# Designing a minibinder against an Aeromicrobium topo IIA-type domain

How do you grip a helical surface where greasy leucines sit among charged side chains? A binder has to cover the hydrocarbon while leaving each nearby charge either water or a partner. That is the problem posed by this site on a Topo IIA-type catalytic domain-containing protein from Aeromicrobium.

Target sequence: MDDEAHEYTDDDVRRILERLHILQALHDALQRWREVTDVIHSSTSEKHARGRLREFMGFDDVQAQAVMDIQVRRATAEDRERIRRDLDRMKDELAIALEQRRRRRP

Starting binder, a 76-residue helical miniprotein: SSAEEEELGSRLANILAAISAASPSTQQRVINALSRKEKKALKKQVKKRIKKTPKDSEEGKNLREIKKELKKMLAQ

Predicted structure:
């Protein structure tokens, strides 16, 4: 495995964590897409919808806003599976990045 | 700060909850590689979530396993 040739910095760890935080919310929302769109459609404003999504899905503001920005073309089965694969890849990447960080510490 | 610790613990707990049961090795690798500060933040959040999660749920079982591992590692 050539992952040792890719050096992950502490800043890379932070970026991976931030991306995982968002991508997980997108995945979760797309898995429950009908419920999410019903919440949005019945809301009076974007702010109202974000608040309801935070309560309904357990999202924070950044996640709720990312879900509000989902393009409907990403809701297909193919795109949902692509997101799931990206999530799995990023979780493995996180493990590698954290292991490299651990080795740098005395 | 306490708010920063809460945010860190919450993000870590969400990521670990998202690791499927089919990837327990990845979950364990991530937990093992966390710093002591990160492990403490995660443990605090895991304890909170256990209280809100049904005992027999898969989520509840996973949370208790993570807590068990964290307790062992932090005792060292």
């Amino acid at each position: 495995m050539d992952d040792e040739a890719h050096e992950y910095t502490d800043d890379d760890v932070r970026r991976i964590l931030e991306r995982l935080h968002i991508l997980q919310a997108l995945h979760d929302a797309l898995q429950r897409w009908r419920e999410v769109t019903d919440v949005i459609h019945s809301s009076t404003s974007e702010k109202h919808a974000r608040g309801r999504l935070r309560e309904f899905m357990g999202f924070d503001d950044v996640q709720a806003q990312a879900v509000m920005d989902i393009q409907v073309r990403r809701a297909t089965a193919e795109d949902r599976e692509r997101i799931r694969r990206d999530l799995d890849r990023m979780k493995d990447e996180l493990a590698i990045a954290l292991e490299q960080r651990r080795r740098r510490r005395p | 700060s306490s708010a920063e610790e809460e945010e860190l613990g919450s993000r870590l707990a969400n990521i670990l909850a998202a690791i499927s049961a089919a990837s327990p090795s990845t979950q364990q690798r991530v937990i093992n590689a966390l710093s002591r500060k990160e492990k403490k933040a995660l443990k605090k959040q895991v304890k909170k979530r256990i209280k809100k999660t049904p005992k027999d749920s898969e989520e509840g079982k996973n949370l208790r396993e993570i807590k068990k591992e964290l307790k062992k590692m932090l005792a060292q």

Nothing here is measured in a lab: structures and outcomes alike are computed predictions. Each design is compared with the reference, meaning the best binder so far, initially the starting sequence.

## 1. A18E/L34V

If you make A18E/L34V in this binder, predicted binding drops sharply. In the reference, binder Ala18 hydrogen-bonds through its backbone to target Lys91, and loop residue Leu34 grazes target Leu98 and Arg101. The variant has no reliable placement, so crowding by the longer glutamate is only a guess. Neither change is kept.

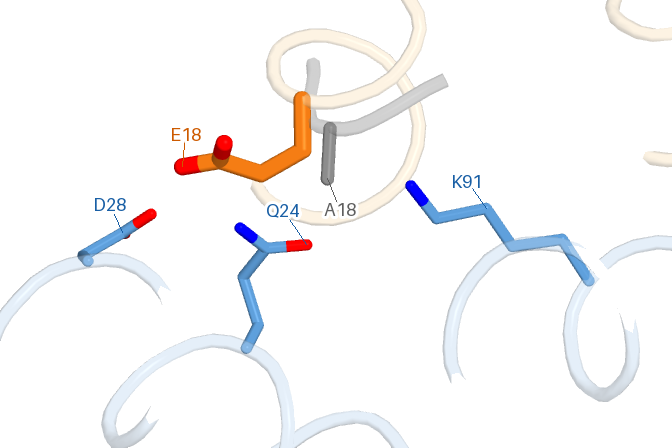
A18E laid onto the reference pose near target Gln24, Asp28 and Lys91, with the old side chain gray, the new one orange and target residues blue. Throughout, dashed lines are the polar contacts of just the one model drawn; the text goes by what most predictions agree on, which may be fewer bonds.

## 2. R11L/L34Y

The short version for R11L/L34Y: much worse predicted binding. The binder gives up Arg11, which rests against target His21, and puts a bulky ring at position 34. No convincing complex emerges to show which matters, and the reference stands.

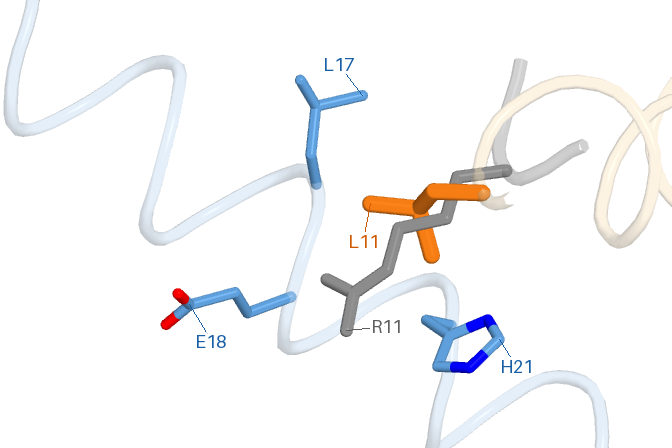
R11L overlaid on the reference pose beside target Leu17, Glu18 and His21.

## 3. L12K/A33D

According to the prediction, L12K/A33D makes the binder far worse at holding the target. Binder Leu12 only brushes target Leu17, whereas Ala33 nestles against target Leu98 and Glu99. An aspartate between a leucine and another acid looks costly, but the pose is uncertain and Lys12 may contribute. Both are dropped.

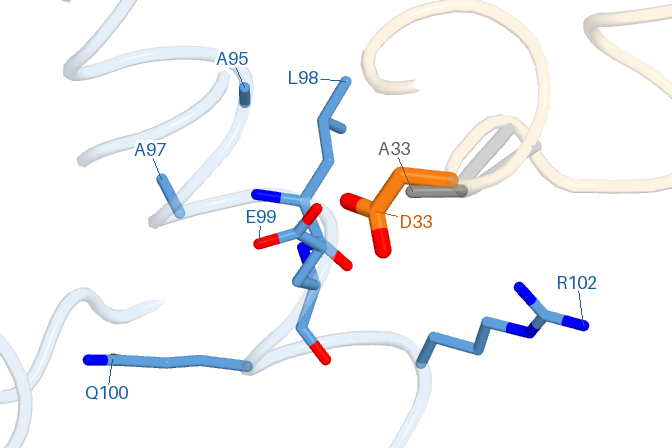
A33D overlaid on the reference pose near target Leu98, Glu99 and Arg102.

## 4. I15L/A33S

Introducing I15L/A33S is predicted to lower binding greatly. Binder Ile15 lies against target Leu17 and Leu20; leucine branches differently there, while serine adds a hydroxyl to the nonpolar contact made by binder Ala33. Either might spoil a close fit, though no dependable pose confirms it. The reference stays.

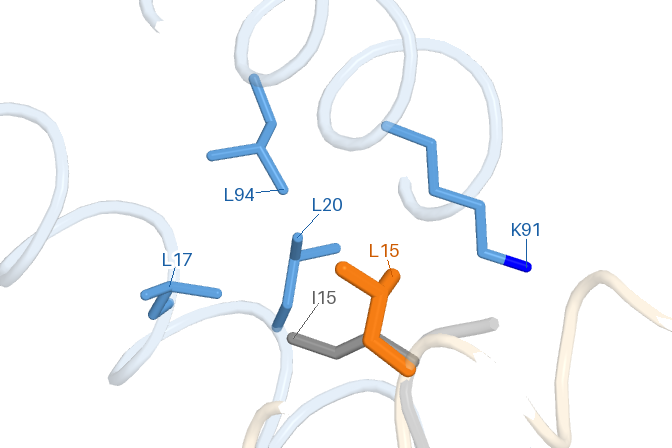
I15L with target Leu17, Leu20, Lys91 and Leu94.

## 5. T26V

With T26V, the binder may well bind more avidly, the prediction says. Thr26, on the binder's second helix, leans on target Lys91 and hydrogen-bonds to Asp92. Valine swaps the hydroxyl for a methyl, losing that bond but keeping the packing. Presumably the hydrocarbon stem of the lysine prefers a nonpolar neighbor, and the bond barely repays the cost of stripping water from the hydroxyl. This becomes the reference.

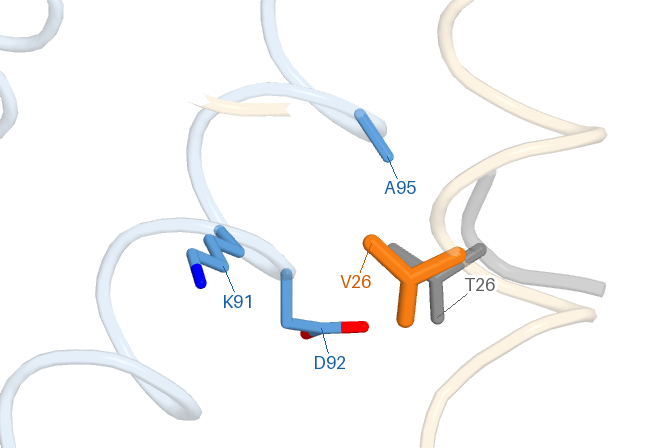
T26V with target Lys91, Asp92 and Ala95.

## 6. N14S/I15F/R29K

If you make N14S/I15F/R29K, expected binding falls a long way. Binder position 14 still skims target His21, and Phe15 adds target Leu94 to the Leu20 and Lys91 that Ile15 now touches. But binder Arg29 forms salt bridges with target Asp92 and Glu99 and lies across Ala95, while Lys29 makes only glancing contact.

Binder Val30 also loses target Ala95, and Asn32 loses its backbone bond to target Arg102. Lysine may be unable to span both acids as arginine's broad guanidinium does, or the new ring may displace the helix. None of these is kept.

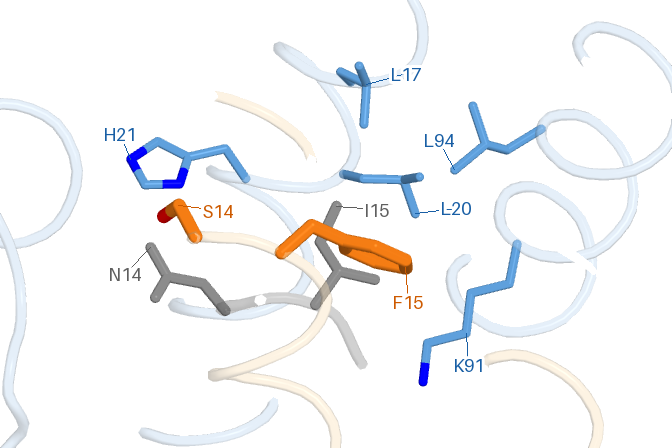
I15F and N14S with target Leu17, Leu20, His21, Lys91 and Leu94.

## 7. S23G/R29F

The short version for S23G/R29F: binding is predicted to be far weaker. Binder Ser23 sits in a loop with no lasting target contact, and glycine could loosen that loop. Phe29 cannot replace the salt bridges to target Asp92 and Glu99, which seems the larger problem, although no credible pose results. The reference holds.

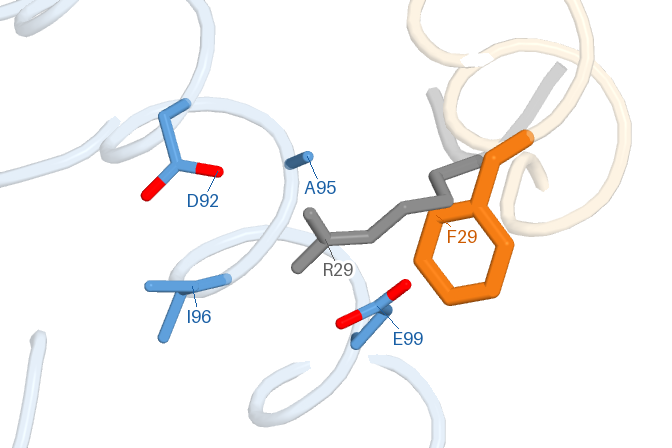
R29F overlaid on the reference pose near target Asp92, Ala95, Ile96 and Glu99.

## 8. N14S

According to the prediction, N14S leaves the binder about as good at holding the target. The shorter serine loses a faint contact with target His21, apparently at little cost. That points to I15F, R29K or both as the trouble in design 6. The reference retains Asn14.

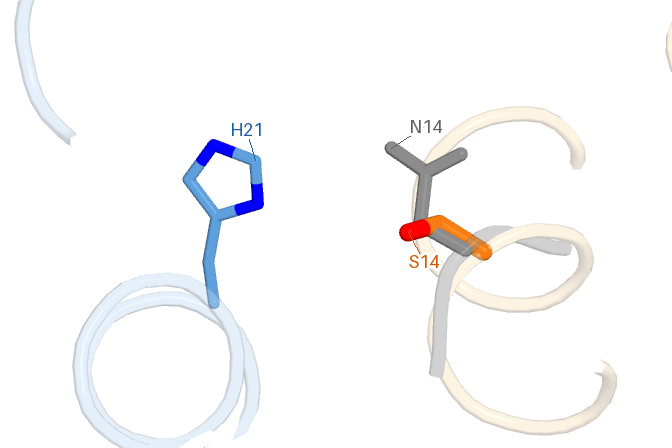
N14S beside target His21.

## 9. R11E/I15R

Introducing R11E/I15R should, by the prediction, cut binding severely. Binder Arg11 only grazes target Leu17 in this reference, but Ile15 sits against target Leu20 and Lys91. An arginine there would put positive charge beside a leucine and a lysine, a plausible penalty that the unresolved pose cannot confirm. Both are discarded.

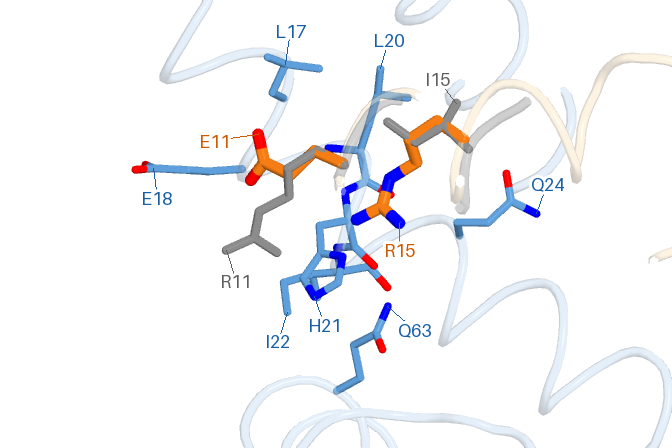
I15R and R11E overlaid on the reference pose near target Leu17, Glu18, Leu20 and His21.

## 10. N14Q/P24K

With N14Q/P24K, the modelled binder may well hold on more avidly. Binder Gln14 gives up the light touch on target His21, and position 24 has no persistent contact before or after, so contacts do not explain the gain. Glutamine favors helices more than asparagine does, and replacing proline may alter the start of the second helix. Both join the reference.

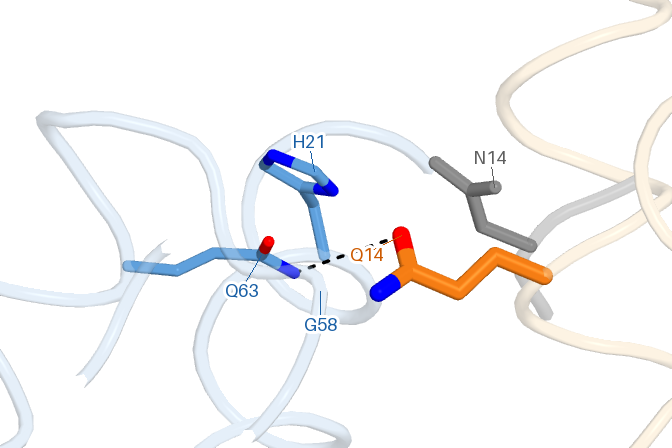
N14Q with target His21, Gly58 and Gln63.

## 11. L8I/A33G/L34Y

If you make L8I/A33G/L34Y, predicted binding goes down steeply. Binder position 8 stays clear of the target. Gly33 loses alanine's packing on target Leu98 and Glu99, and in an altered pose it skims target Arg102 and Arg103, while binder Tyr34 leans on Arg102. Losing the methyl, gaining the ring or both may unseat the helix. The reference is unchanged.

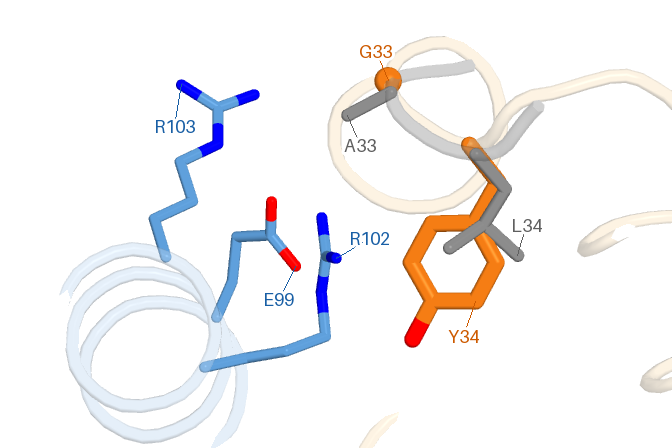
A33G and L34Y near target Glu99, Arg102 and Arg103, with the old binder laid onto the new pose.

## 12. L34D/E38Y

The short version for L34D/E38Y: a major loss of predicted binding. Glu38, on the binder's third helix, pairs with target Arg101, and tyrosine removes that charge. Asp34 might seem a substitute, but it also brings an acid toward target Leu98. No trustworthy pose separates the effects, and neither is kept.

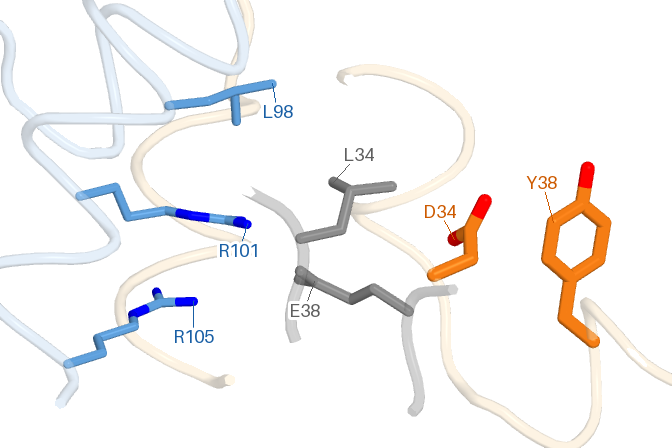
L34D and E38Y overlaid on the reference pose near target Leu98, Arg101 and Arg105.

## 13. S20V/A21S/R64Q

According to the prediction, S20V/A21S/R64Q makes the binder better at holding the target. Binder loop residue Ala21 has no stable contact, but Ser21 hydrogen-bonds to target Lys91. Binder positions 20 and 64 remain out of steady contact. A small hydroxyl suits a lysine's charged tip, so the new bond is a reasonable explanation, though it is not isolated. All three enter the reference.

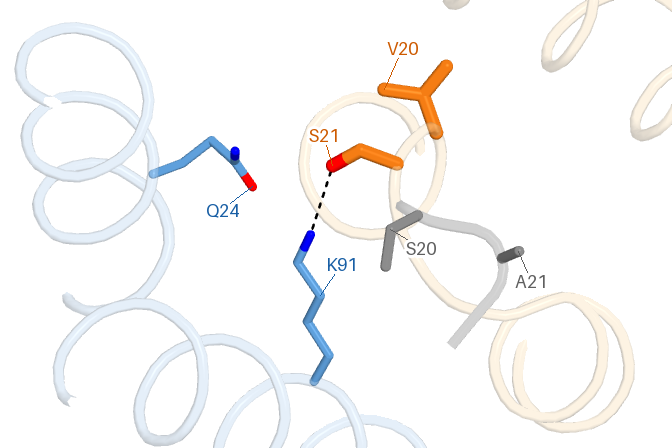
A21S and S20V near target Gln24 and Lys91, with the old binder laid onto the new pose.

## 14. R11D/S21D/V30F

Introducing R11D/S21D/V30F is expected to weaken binding drastically. Binder Arg11 now sits near the like charge of target Arg101; Asp11 instead pairs with target Arg14, as does binder Glu7. Binder Phe30 touches the same target Leu94, Ala95 and Leu98 as valine.

Yet binder Asp21 loses the bond to target Lys91, and Val26 comes away from that lysine too. Perhaps the larger ring props the helices apart. The new salt bridges do not rescue the design, and it is set aside.

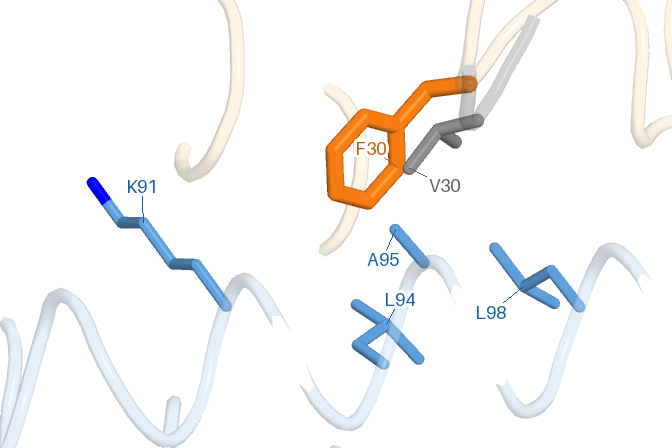
V30F with target Lys91, Leu94, Ala95 and Leu98.

## 15. R29K/E38I

With R29K/E38I, the binder may well bind far less avidly in the model. Binder Ile38 cannot pair with target Arg101, and Lys29 replaces the arginine bridging target Asp92 and Glu99. Disturbing both charge pairings could explain why no firm pose is found. The reference stays.

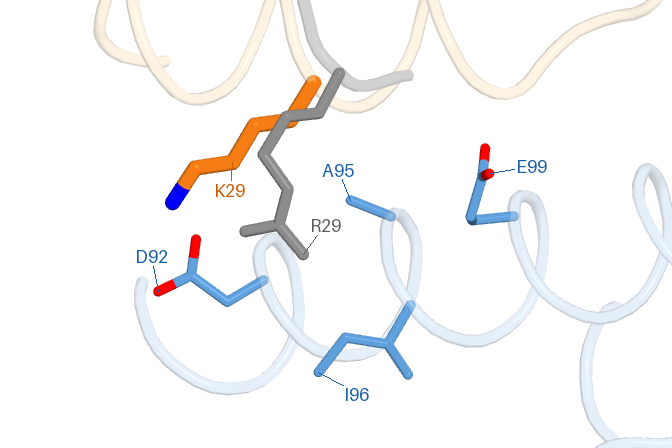
R29K with target Asp92, Ala95, Ile96 and Glu99.

## 16. R11L

If you make R11L, predicted binding stays about where it is. Binder Leu11 removes the like-charge encounter with target Arg101 but only brushes that residue and Leu17. Binder Ile15 gains packing on target Leu98, while Arg29 loses some on target Glu99. Position 11 seems tolerant, which casts suspicion on L34Y in design 2, although that had a different reference. Arg11 stays.

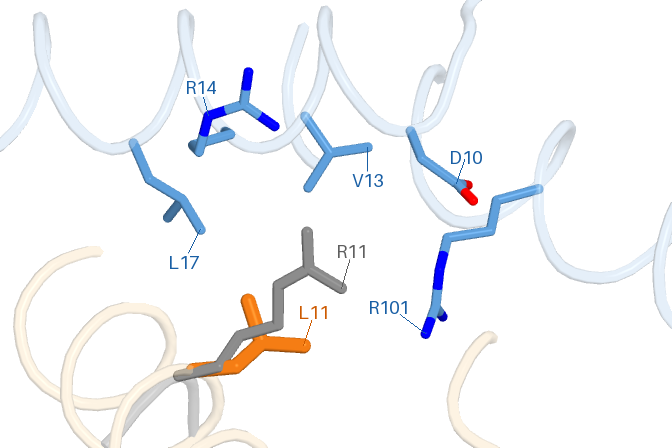
R11L with target Asp10, Val13, Arg14, Leu17 and Arg101.

## 17. A18G

The short version for A18G: binding is expected to be worse. Binder Ala18 makes a backbone hydrogen bond to target Lys91, whereas Gly18 only skims target Leu20 and Lys91. Glycine has the same backbone atoms, so its flexibility probably lets them slip out of position. Alanine is retained.

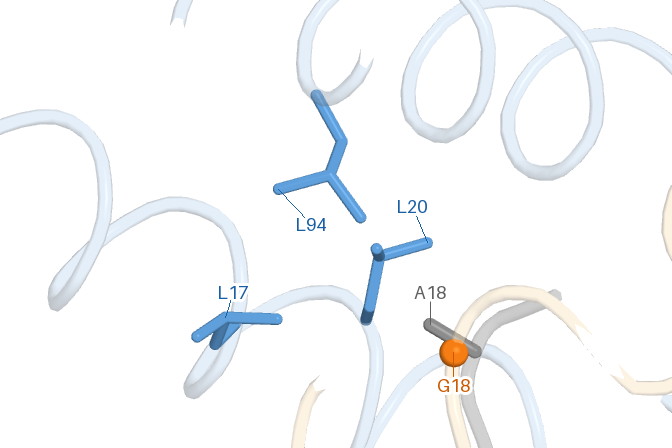
A18G with target Leu17, Leu20 and Leu94.

## 18. R11D/L34R

According to the prediction, R11D/L34R makes the binder much worse at holding the target. Binder Asp11 removes one positive charge near target Arg101, but Arg34 introduces another and replaces the leucine beside target Leu98. Repulsion is possible, though the complex is too uncertain to assign a cause. Neither is kept.

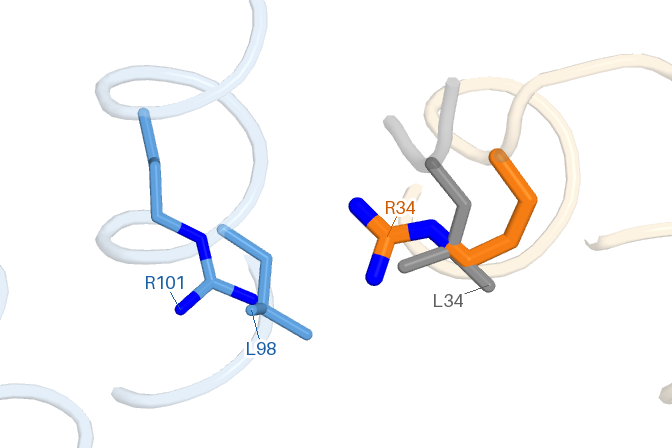
L34R beside target Leu98 and Arg101.

## 19. R11E/N32E/L34E

Introducing R11E/N32E/L34E is predicted to reduce binding heavily. Acids replace binder Arg11, Asn32, whose backbone bonds to target Arg102, and Leu34. Despite the nearby target arginines, no reliable pose forms. Since acidic, basic and aromatic residues at 34 all accompany losses, leucine's shape may matter, but it is never changed alone. The reference stands.

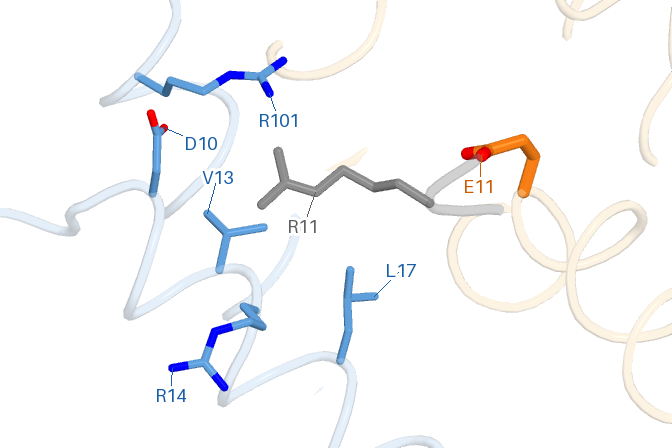
R11E overlaid on the reference pose near target Asp10, Arg14, Leu17 and Arg101.

## What this target wants from a binder

The best binder is design 13, carrying N14Q/S20V/A21S/P24K/T26V/R64Q. It is predicted to bind far better than the start, with a confidently modelled interface.

Final sequence: SSAEEEELGSRLAQILAAIVSASKSVQQRVINALSRKEKKALKKQVKKRIKKTPKDSEEGKNLQEIKKELKKMLAQ

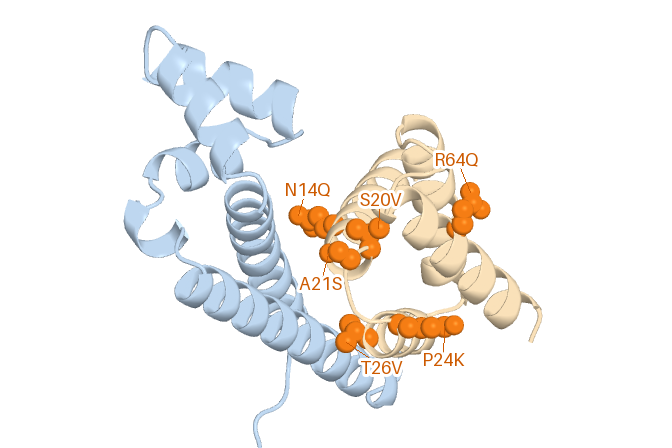
The final complex, with the target pale blue, the binder pale orange and side chains that differ from the start as orange spheres.

The predictions favor compact nonpolar side chains over the target's leucines: binder Ile15 against target Leu17, Val30 against Leu94, Ala95 and Leu98, and Ala33 against Leu98 and Glu99. Around target Lys91, they favor binder Val26 for packing, with Ala18's backbone and Ser21 supplying hydrogen bonds. Of these, only Val26 and Ala18 are supported by single changes.

They also favor keeping binder Arg29 across target Asp92 and Glu99, binder Glu38 opposite target Arg101, and binder Asn32's backbone against target Arg102. Binder positions 11 and 14 look more forgiving, accepting leucine and serine respectively.

The predictions argue against glycine at binder position 18. More tentatively, since the changes come in groups, they discourage bulk or charge in the nonpolar contacts, replacing Leu34, and swapping Arg29 even for lysine.